# Designing a minibinder for the pilus assembly protein CpaE

The target is the pilus assembly protein CpaE from Micrococcales.

Target sequence: MIDVALARSLAEAGLRWHPATGDRFLIDTDAFDAEVFTISEMTIEAHTYPTGTELGFNGTTEWALDSVSTDDSLWLPREDQMRELLGPIFHALIRGESGDYEVTVTIDDEIQTFASPDAENAYGNALLAYIDASLRIENVERS

Starting binder: HRTYEILEMMRVREEGDTVTVLFFYIVTEPGRPPERFANAMMVPKDLSDEEIIRIFRPPLEEYLQ

This is the structural model for those sequences.
């Protein structure tokens, strides 16, 4: 699991969470002391009563979580999700000679390497650098 | 076998005659660490908490991996 501090840095840098089944998130409310939850898979339920049939629709977990304050929840992206977000700039995950995991990406036409003892944190560091670089490019283009 | 316990239940959004209920729950199986999940469903807004809890059926034996 990605380090919470790194996930918070990603959120502060502008990483947006669109909740989906299987996503992990930290929630910190009066009811929960910074606990990690997973969004369950959706279920479809039909309920039959003596007076008729009513449907309870499961599949609103993502929408329901949008109703919770963003200050109370933090997305903990998975390794596969971070690799998808890197997309075409991602080149490789390598186990280095030191035993670290190394994620290699292209940012600003340069190959950059991000290492960590944890592969998820190596991806997280690469993603943070990518987000920061993308914000810089976006600001230049708008001016 | 797997069991669950609802940790928190929240009515988060009301639309017409329905309400969306968000559940936070813990799933326990002997010999495994407990797992925490969130799930939601839309139900008639007139249901009591007890009726809503009775309807809630988390997927304990499907896709919990």
């Amino acid at each position: 699991m990605i380090d919470v501090a790194l996930a918070r840095s990603l959120a502060e840098a502008g990483l947006r969470w669109h909740p989906a089944t299987g996503d992990r998130f930290l929630i910190d409310t009066d009811a929960f002391d910074a606990e990690v939850f997973t969004i369950s898979e959706m279920t479809i339920e039909a309920h039959t009563y003596p007076t008729g049939t009513e449907l309870g629709f499961n599949g609103t977990t993502e929408w329901a979580l949008d109703s919770v304050s963003t200050d109370d929840s933090l997305w903990l992206p998975r390794e596969d999700q971070m690799r998808e977000l890197l997309g075409p700039i991602f080149h490789a995950l390598i186990r280095g000679e030191s035993g670290d995991y190394e994620v290699t990406v292209t940012i600003d036409d340069e190959i950059q390497t991000f290492a960590s003892p944890d592969a998820e944190n190596a991806y997280g560091n690469a993603l943070l650098a990518y987000i920061d670089a993308s914000l810089r490019i976006e600001n230049v283009e708008r001016s | 076998h797997r069991t669950y316990e609802i940790l928190e239940m929240m009515r988060v959004r009301e639309e017409g005659d329905t309400v969306t209920v968000l559940f936070f729950y813990i799933v326990t199986e002997p010999g495994r660490p407990p797992e925490r999940f969130a799930n939601a469903m839309m139900v008639p807004k007139d249901l009591s908490d007890e009726e809503i809890i009775r309807i809630f059926r988390p997927p304990l034996e499907e896709y919990l991996q």

The structures here are computer models, so every effect on binding is a prediction rather than a measurement.

## 1. Met42Arg and Pro58Val

The binder's Met42, on strand 3, only brushes target Leu55, Gly56, Phe57 and Thr60, and its helix residue Pro58 has no steady contact. Is this variant a gain, a loss or neutral for binding?

A predicted gain. Arg42 packs on target Phe57 and forms a backbone hydrogen bond with Gly56. Val58 stays off the target, but nearby Phe56 and Leu60 of the binder now reach target Met42. Removing proline may let the helix settle, though either swap could be responsible. Both carry forward.

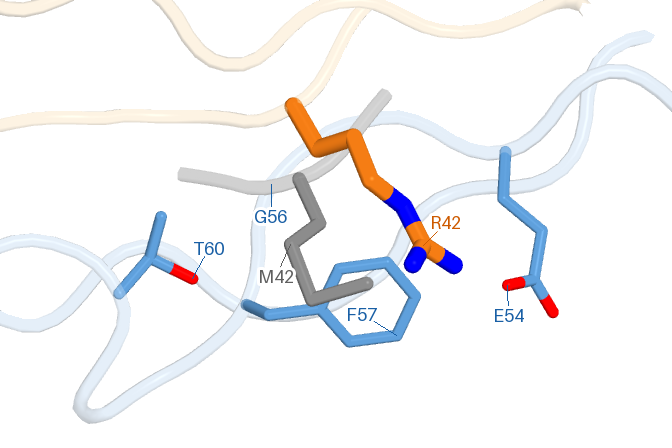
Met42Arg near target Gly56, Phe57 and Thr60, with the old side chain gray, the new one orange and target residues blue. Only one of the repeated predictions is pictured each time, with dashes for its possible hydrogen bonds; the text goes by what most predictions agree on, which may be fewer bonds.

## 2. Thr20Lys and Tyr63Val

Thr20, on binder strand 2, rests on target Trp63, while the binder's helix residue Tyr63 touches target Met42. If only improved binders are worth making, does this variant qualify?

It doesn't; predicted binding goes down. Val63 keeps its partner, but Lys20 moves to target Ala64 and the pose shifts. Binder strand 1 loses its packing on target Trp63 and Ala64, which new contacts elsewhere apparently cannot offset.

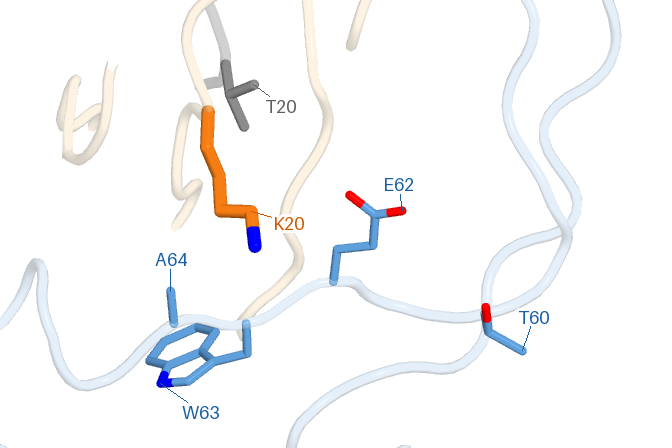
Thr20Lys near target Trp63 and Ala64.

## 3. Tyr25Met and Arg36Ala

On binder strand 2, Tyr25 hydrogen-bonds to target Ser40. On strand 3, Arg36 forms a salt bridge with target Glu35, packs on Phe37 and pairs backbones with Thr38. What is the binding verdict?

Unfavorable: much weaker predicted binding. Ala36 keeps the backbone bond and some packing but has no charge for the salt bridge. Met25, lacking a hydroxyl, just grazes target Phe37. Both lost polar links may matter.

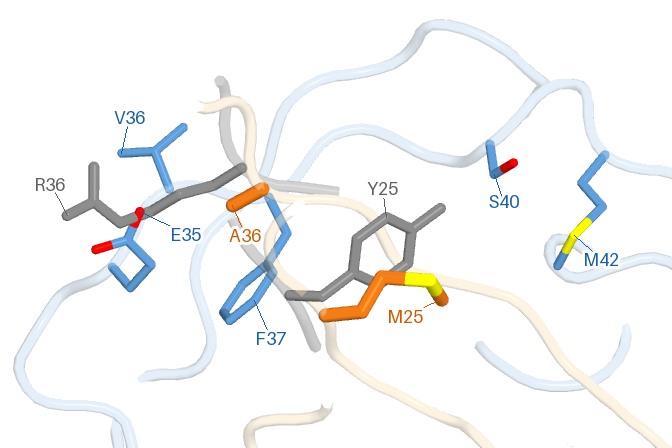
Arg36Ala and Tyr25Met near target Glu35, Phe37 and Ser40.

## 4. Phe24Leu and Ile55Val

Phe24, on binder strand 2, sits against a hydrophobic patch of target Phe25, Ile27, Phe32 and Phe37. Ile55, in the helix, touches target Leu55. Is this variant stronger than the best design so far?

Yes, stronger in the prediction. Leu24 keeps all but Phe25, and Val55 adds target Tyr49. The binder's Val12 and Leu22 also gain contacts with target Ser67 and Ala64. Smaller side chains may let the surfaces nest better. Both swaps carry forward.

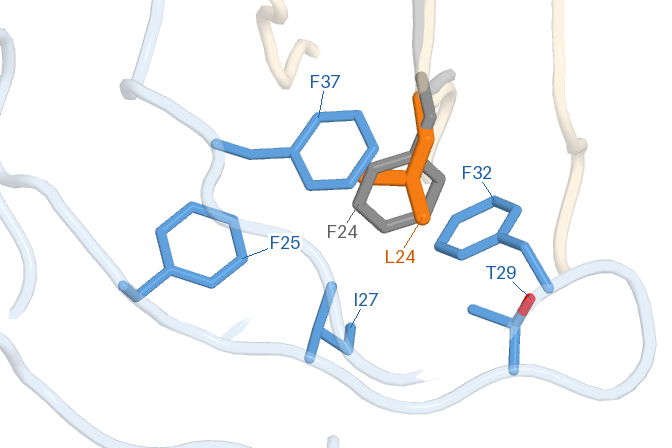
Phe24Leu beside target Phe25, Ile27, Phe32 and Phe37.

## 5. Leu7Met and Ala38Pro

Leu7, on binder strand 1, touches target Phe37. Ala38, on strand 3, packs on target Phe25 and pairs its backbone with Thr38 and Ser40. Would these swaps hurt the binder's grip?

Yes, they are predicted to weaken it greatly, and no reliable pose emerges. Proline has no backbone NH to donate, so it probably disrupts the strand pairing, although Met7 may contribute.

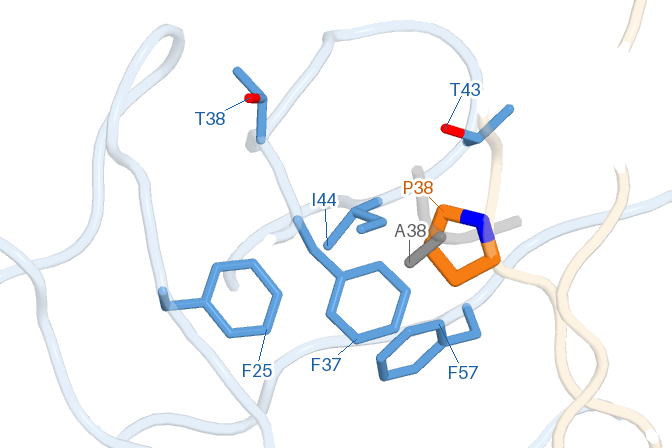
Ala38Pro with target Phe25, Phe37 and Thr38.

## 6. Glu15Asp and Leu24Phe

Glu15, on binder strand 1, grazes target Trp63, and Leu24 packs on target Ile27, Phe32 and Phe37. Does this variant count as a gain, a loss or neutral?

A predicted loss. Asp15 has no steady contact. Phe24 regains target Phe25, but binder Thr20 loses target Ala64 and binder Val55 loses target Tyr49. The ring may fit its own patch at the expense of more distant ones.

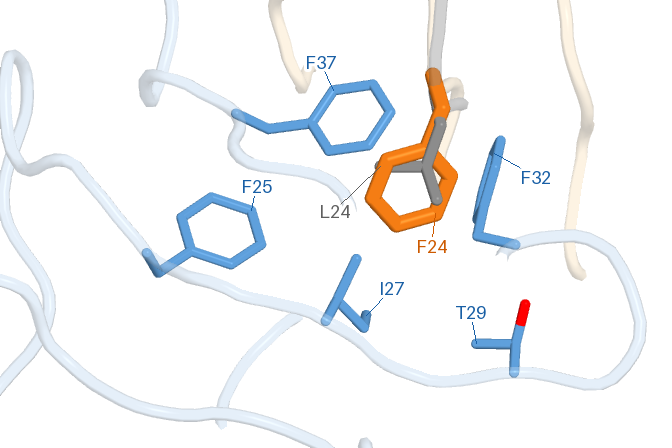
Leu24Phe beside target Phe25, Ile27, Phe32 and Phe37.

## 7. Val12Ile and Ala38Val

Val12, on binder strand 1, touches target Ala64 and Ser67. Ala38 lies against target Phe25 within the paired strands. With a budget for improvements only, does this variant make the cut?

It doesn't; modeled binding falls. Ile12 loses target Ser67, while Val38 keeps its backbone bonds and adds target Ile39. Binder strand 2 loses contact with target Ala64 and Ile27, suggesting that the added bulk props the surfaces apart.

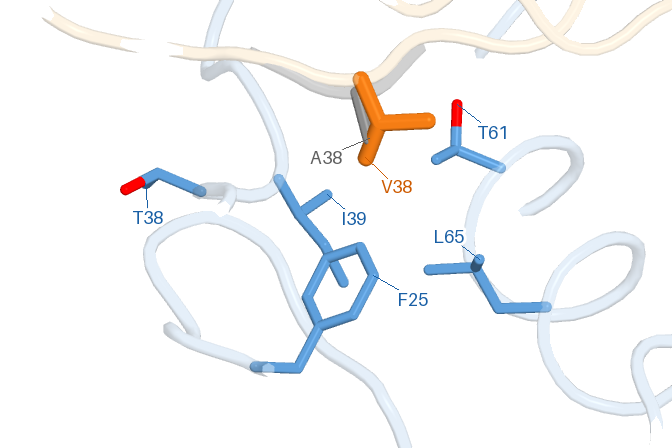
Ala38Val near target Phe25, Thr38 and Ile39.

## 8. Leu24Ile and Arg36Ile

The binder's Leu24 sits in the target's hydrophobic patch, and Arg36 pairs its charge with target Glu35. What is the verdict on these swaps?

Unfavorable: predicted binding is far weaker, with no trustworthy pose. Isoleucine cannot form a salt bridge, and its branch close to the backbone may fit the patch poorly. The two effects cannot be separated.

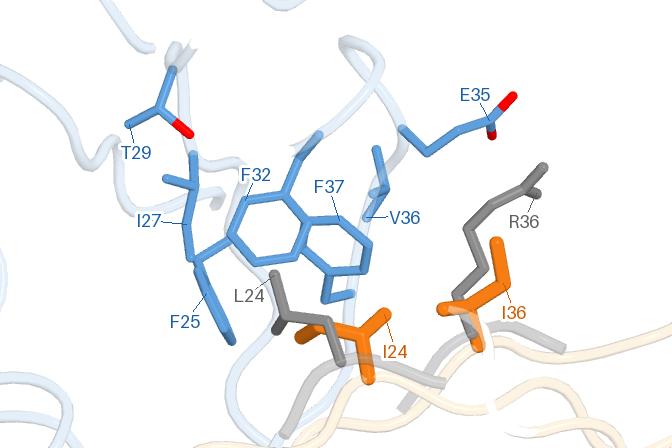
Arg36Ile and Leu24Ile with target Ile27, Phe32, Glu35 and Phe37.

## 9. Leu24Tyr and Val58Ala

The binder's Leu24 touches target Ile27, Phe32 and Phe37, while Val58 has no steady partner. Does this variant bind more strongly than the best design so far?

No, it is predicted to be weaker. Tyr24 adds target Phe25, Ala58 remains out of contact, and binder Asn39 stops packing on target Met42. As with phenylalanine, a ring may be too bulky here, though Ala58 could also affect the helix.

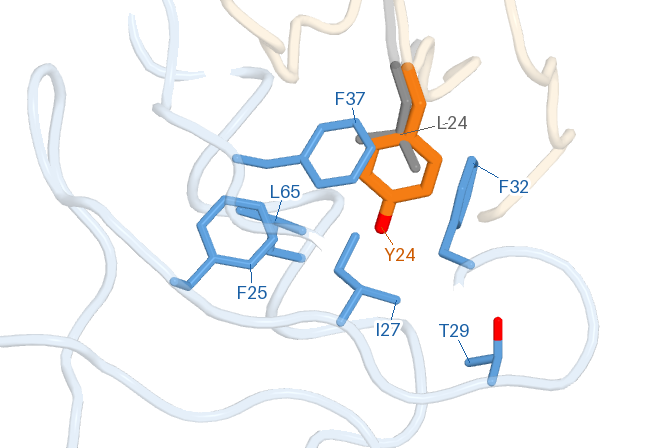
Leu24Tyr beside target Phe25, Ile27, Phe32 and Phe37.

## 10. Arg36Ala and Asn39Phe

The binder's Arg36 bridges to target Glu35. Asn39, also on strand 3, packs on target Ser40 and Met42 and hydrogen-bonds to Thr61 and the Met42 backbone. Would this variant loosen the grip?

Yes, severely, according to the model. Phe39 reaches target Ile44 but makes neither hydrogen bond, and Ala36 gives up the salt bridge. Hydrophobic contact seems a poor substitute for these polar links.

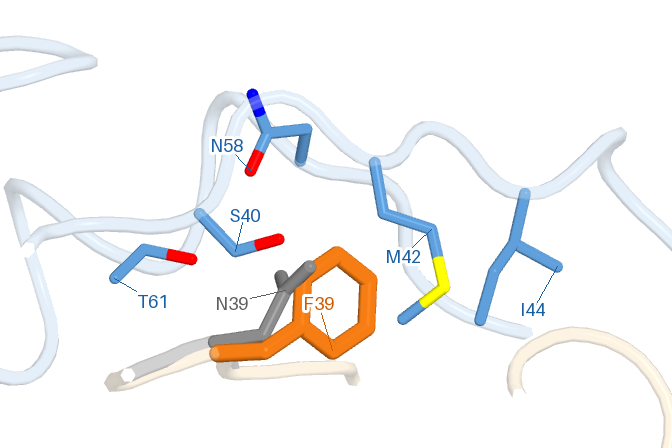
Asn39Phe near target Ser40, Met42, Ile44 and Thr61.

## 11. Ala40Asn and Arg42Tyr

Ala40, on binder strand 3, packs on target Thr60 and Thr61, with a backbone hydrogen bond to the latter. Arg42 by now only skims target Leu55, Gly56, Thr60 and Trp63. Is this a gain, a loss or neutral?

A large predicted loss. Asn40 leaves both threonines for target Trp63 and the Gly59 backbone. Tyr42 packs on target Gly56 and Phe57 and bonds to the Gly56 backbone. Position 40 may have little room beyond alanine's methyl group.

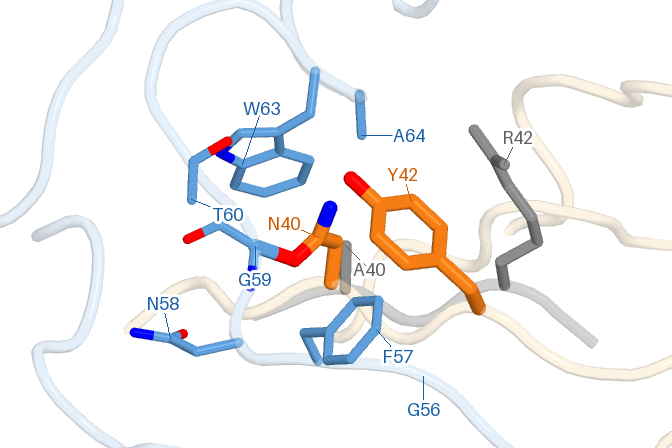
Ala40Asn and Arg42Tyr near target Gly56, Phe57, Gly59, Thr60 and Trp63.

## 12. Glu8Asp and Val43Met

Glu8, on binder strand 1, touches target Thr29, while Val43, on strand 3, has no steady contact. If only better binders make the shortlist, does this variant qualify?

It doesn't; predicted binding is essentially flat. Asp8 hydrogen-bonds to target Thr29 and packs on Ala31, and Met43 grazes target Leu55. These peripheral contacts seem to add little, so neither swap is kept.

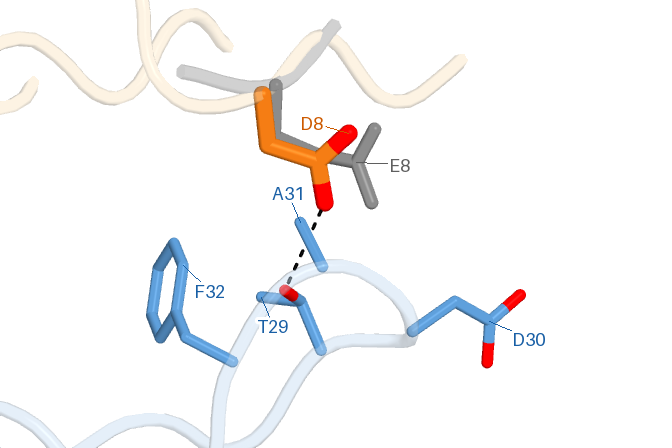
Glu8Asp near target Thr29 and Ala31.

## 13. Leu24Val and Ala40Trp

The binder's Leu24 occupies the hydrophobic patch, and Ala40 lies against target Thr60 and Thr61. What is the binding verdict here?

Unfavorable: far weaker in the prediction, with no dependable pose. Tryptophan probably overfills alanine's space, while valine may be too short for the patch. Either could be enough.

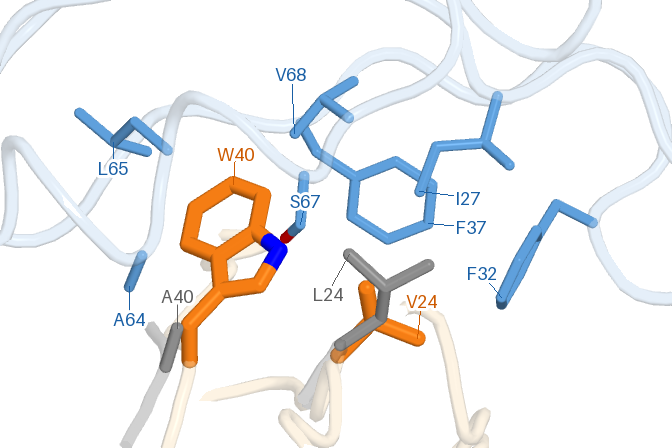
Ala40Trp and Leu24Val with target Ile27, Phe32, Phe37 and Ala64.

## 14. Asn39Gln and Arg42Ser

The binder's Asn39 hydrogen-bonds to target Thr61 and the Met42 backbone, while Arg42 lightly touches the region around target Gly56. Is this variant stronger than the best design so far?

No, weaker as modeled. Gln39 keeps the Thr61 bond and reaches target Ile44 but loses the bond to Met42. Ser42 packs on target Phe57. Glutamine's extra carbon may put its amide out of position to make both bonds.

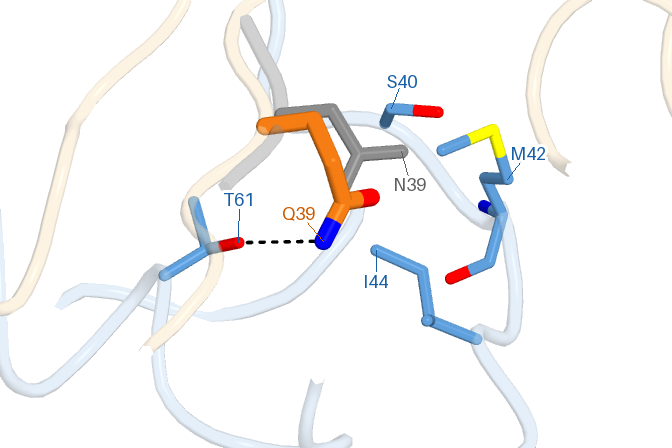
Asn39Gln near target Ser40, Met42, Ile44 and Thr61.

## 15. Val55Ile and Pro59Leu

In the binder's helix, Val55 packs on target Tyr49 and Leu55, and Pro59 brushes target Met42. Would these swaps hurt binding?

Yes, they are expected to weaken it. Ile55 keeps both partners and Leu59 reaches target His47, while binder Asn39 stops packing on target Met42. The contacts offer no clear explanation.

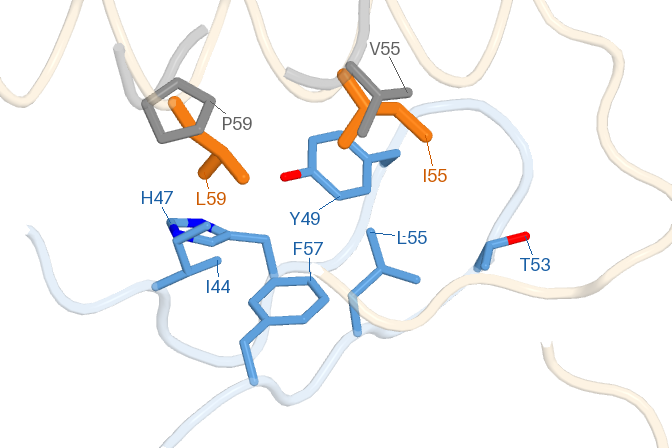
Pro59Leu and Val55Ile near target His47, Tyr49 and Leu55.

## 16. Leu24Arg and Pro44Ser

The binder's Leu24 rests on target Ile27, Phe32 and Phe37. Pro44, on strand 3, has no steady contact. Should this variant be labeled a gain, a loss or neutral?

A large predicted loss. Arg24 forms a salt bridge with target Asp30 but abandons Ile27 and Phe32, and Ser44 stays off the target. The charge pair probably cannot repay the lost hydrophobic packing.

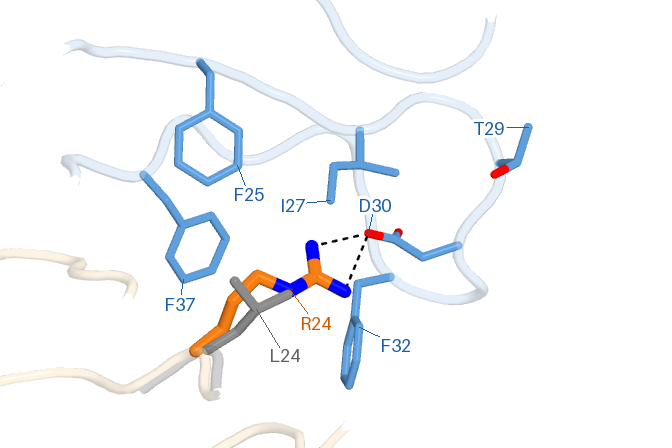
Leu24Arg near target Ile27, Asp30, Phe32 and Phe37.

## 17. Asn39Tyr and Tyr63Met

The binder's Asn39 links target Thr61 and the Met42 backbone, and the binder's Tyr63 packs on that same methionine. With room only for improvements, does this variant qualify?

It doesn't; predicted binding drops sharply. Met63 keeps its contact. Tyr39 retains the bond to target Met42 but loses Thr61, and it touches target Ile44 while binder Phe56 no longer does. Like phenylalanine here, the ring may crowd its neighbor out.

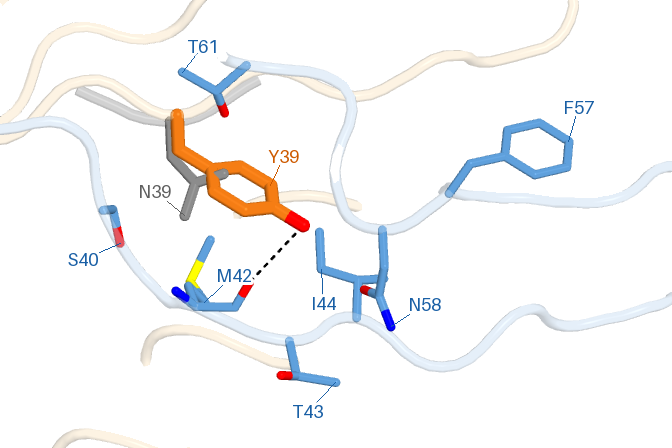
Asn39Tyr near target Ser40, Met42, Ile44 and Thr61.

## 18. Met41Arg and Arg42Thr

On binder strand 3, Met41 packs on target Ile44, and Arg42 skims the surface near target Gly56. What is the verdict on this pair?

Unfavorable: much weaker modeled binding, with a shifted pose. Arg41 only grazes target Thr43, Thr42 has no steady contact, and the binder's helix loses target Ile44 and Tyr49. A charge at position 41 likely suits this hydrophobic spot poorly.

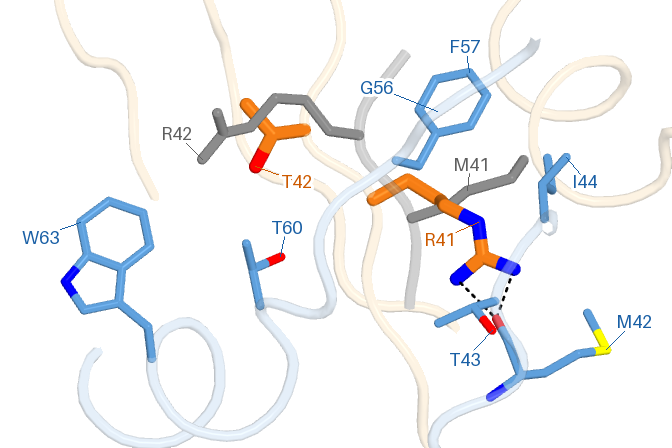
Met41Arg and Arg42Thr near target Thr43, Ile44 and Gly56.

## 19. Arg36Val and Pro59Tyr

The binder's Arg36 engages target Glu35, Phe37 and Thr38, while Pro59 just reaches target Met42. Is this variant stronger than the best design so far?

No, it is predicted to be far weaker, and its pose is unreliable. Valine cannot pair with the glutamate's charge, a plausible cause, though the bulky Tyr59 may share responsibility.

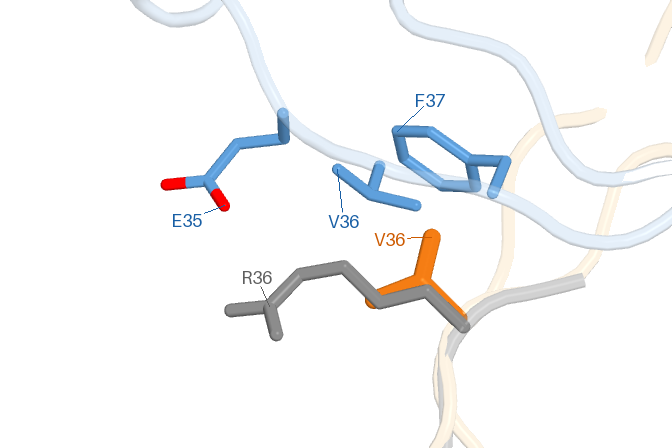
Arg36Val near target Glu35, Val36 and Phe37, with the variant laid onto the earlier design's pose.

## What this target wants from a binder

The best design overall is variant 4, which carries Phe24Leu, Met42Arg, Ile55Val and Pro58Val. It is predicted to bind far better than the starting design, with a confidently modeled interface.

Final binder: HRTYEILEMMRVREEGDTVTVLFLYIVTEPGRPPERFANAMRVPKDLSDEEIIRVFRVPLEEYLQ

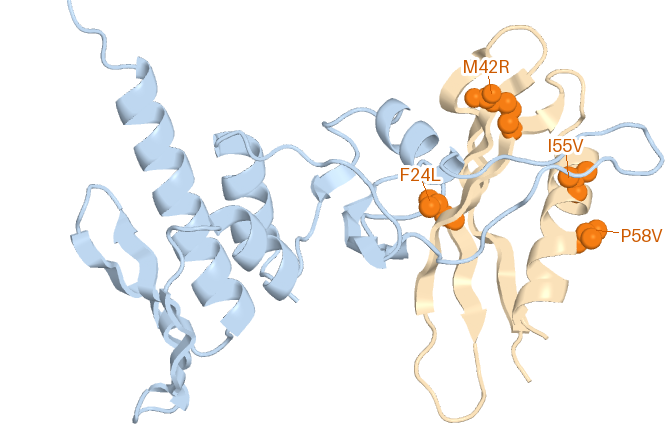
The final complex, with the target pale blue, the binder pale orange and side chains that differ from the start as orange spheres.

Because swaps came in pairs, preferences at single positions are inferences. The predictions favor an interface built on binder strand 3, its backbone paired with target Thr38 and Ser40. Along it, they favor arginine at 36 for target Glu35, small alanines at 38 and 40, asparagine at 39 to bond with both target Met42 and Thr61, and hydrophobic methionine at 41 against target Ile44.

On strand 2, they favor leucine at 24 for target Ile27, Phe32 and Phe37, with Tyr25 bonding to target Ser40. The binder's Val12, Thr20 and Leu22 cover target Ala64. From the binder's helix, Val55 meets target Tyr49 and Leu55, while Phe56, Leu60 and Tyr63 gather around target Met42.

The predictions disfavor removing the charge at 36, putting proline at 38, enlarging 38, 39 or 40, and adding charge at 24 or 41. At 24, variants with rings or with branching next to the backbone also fall short of those with leucine. Throughout, the models favor a close fit that preserves the existing polar links over side chains that simply reach more of the target.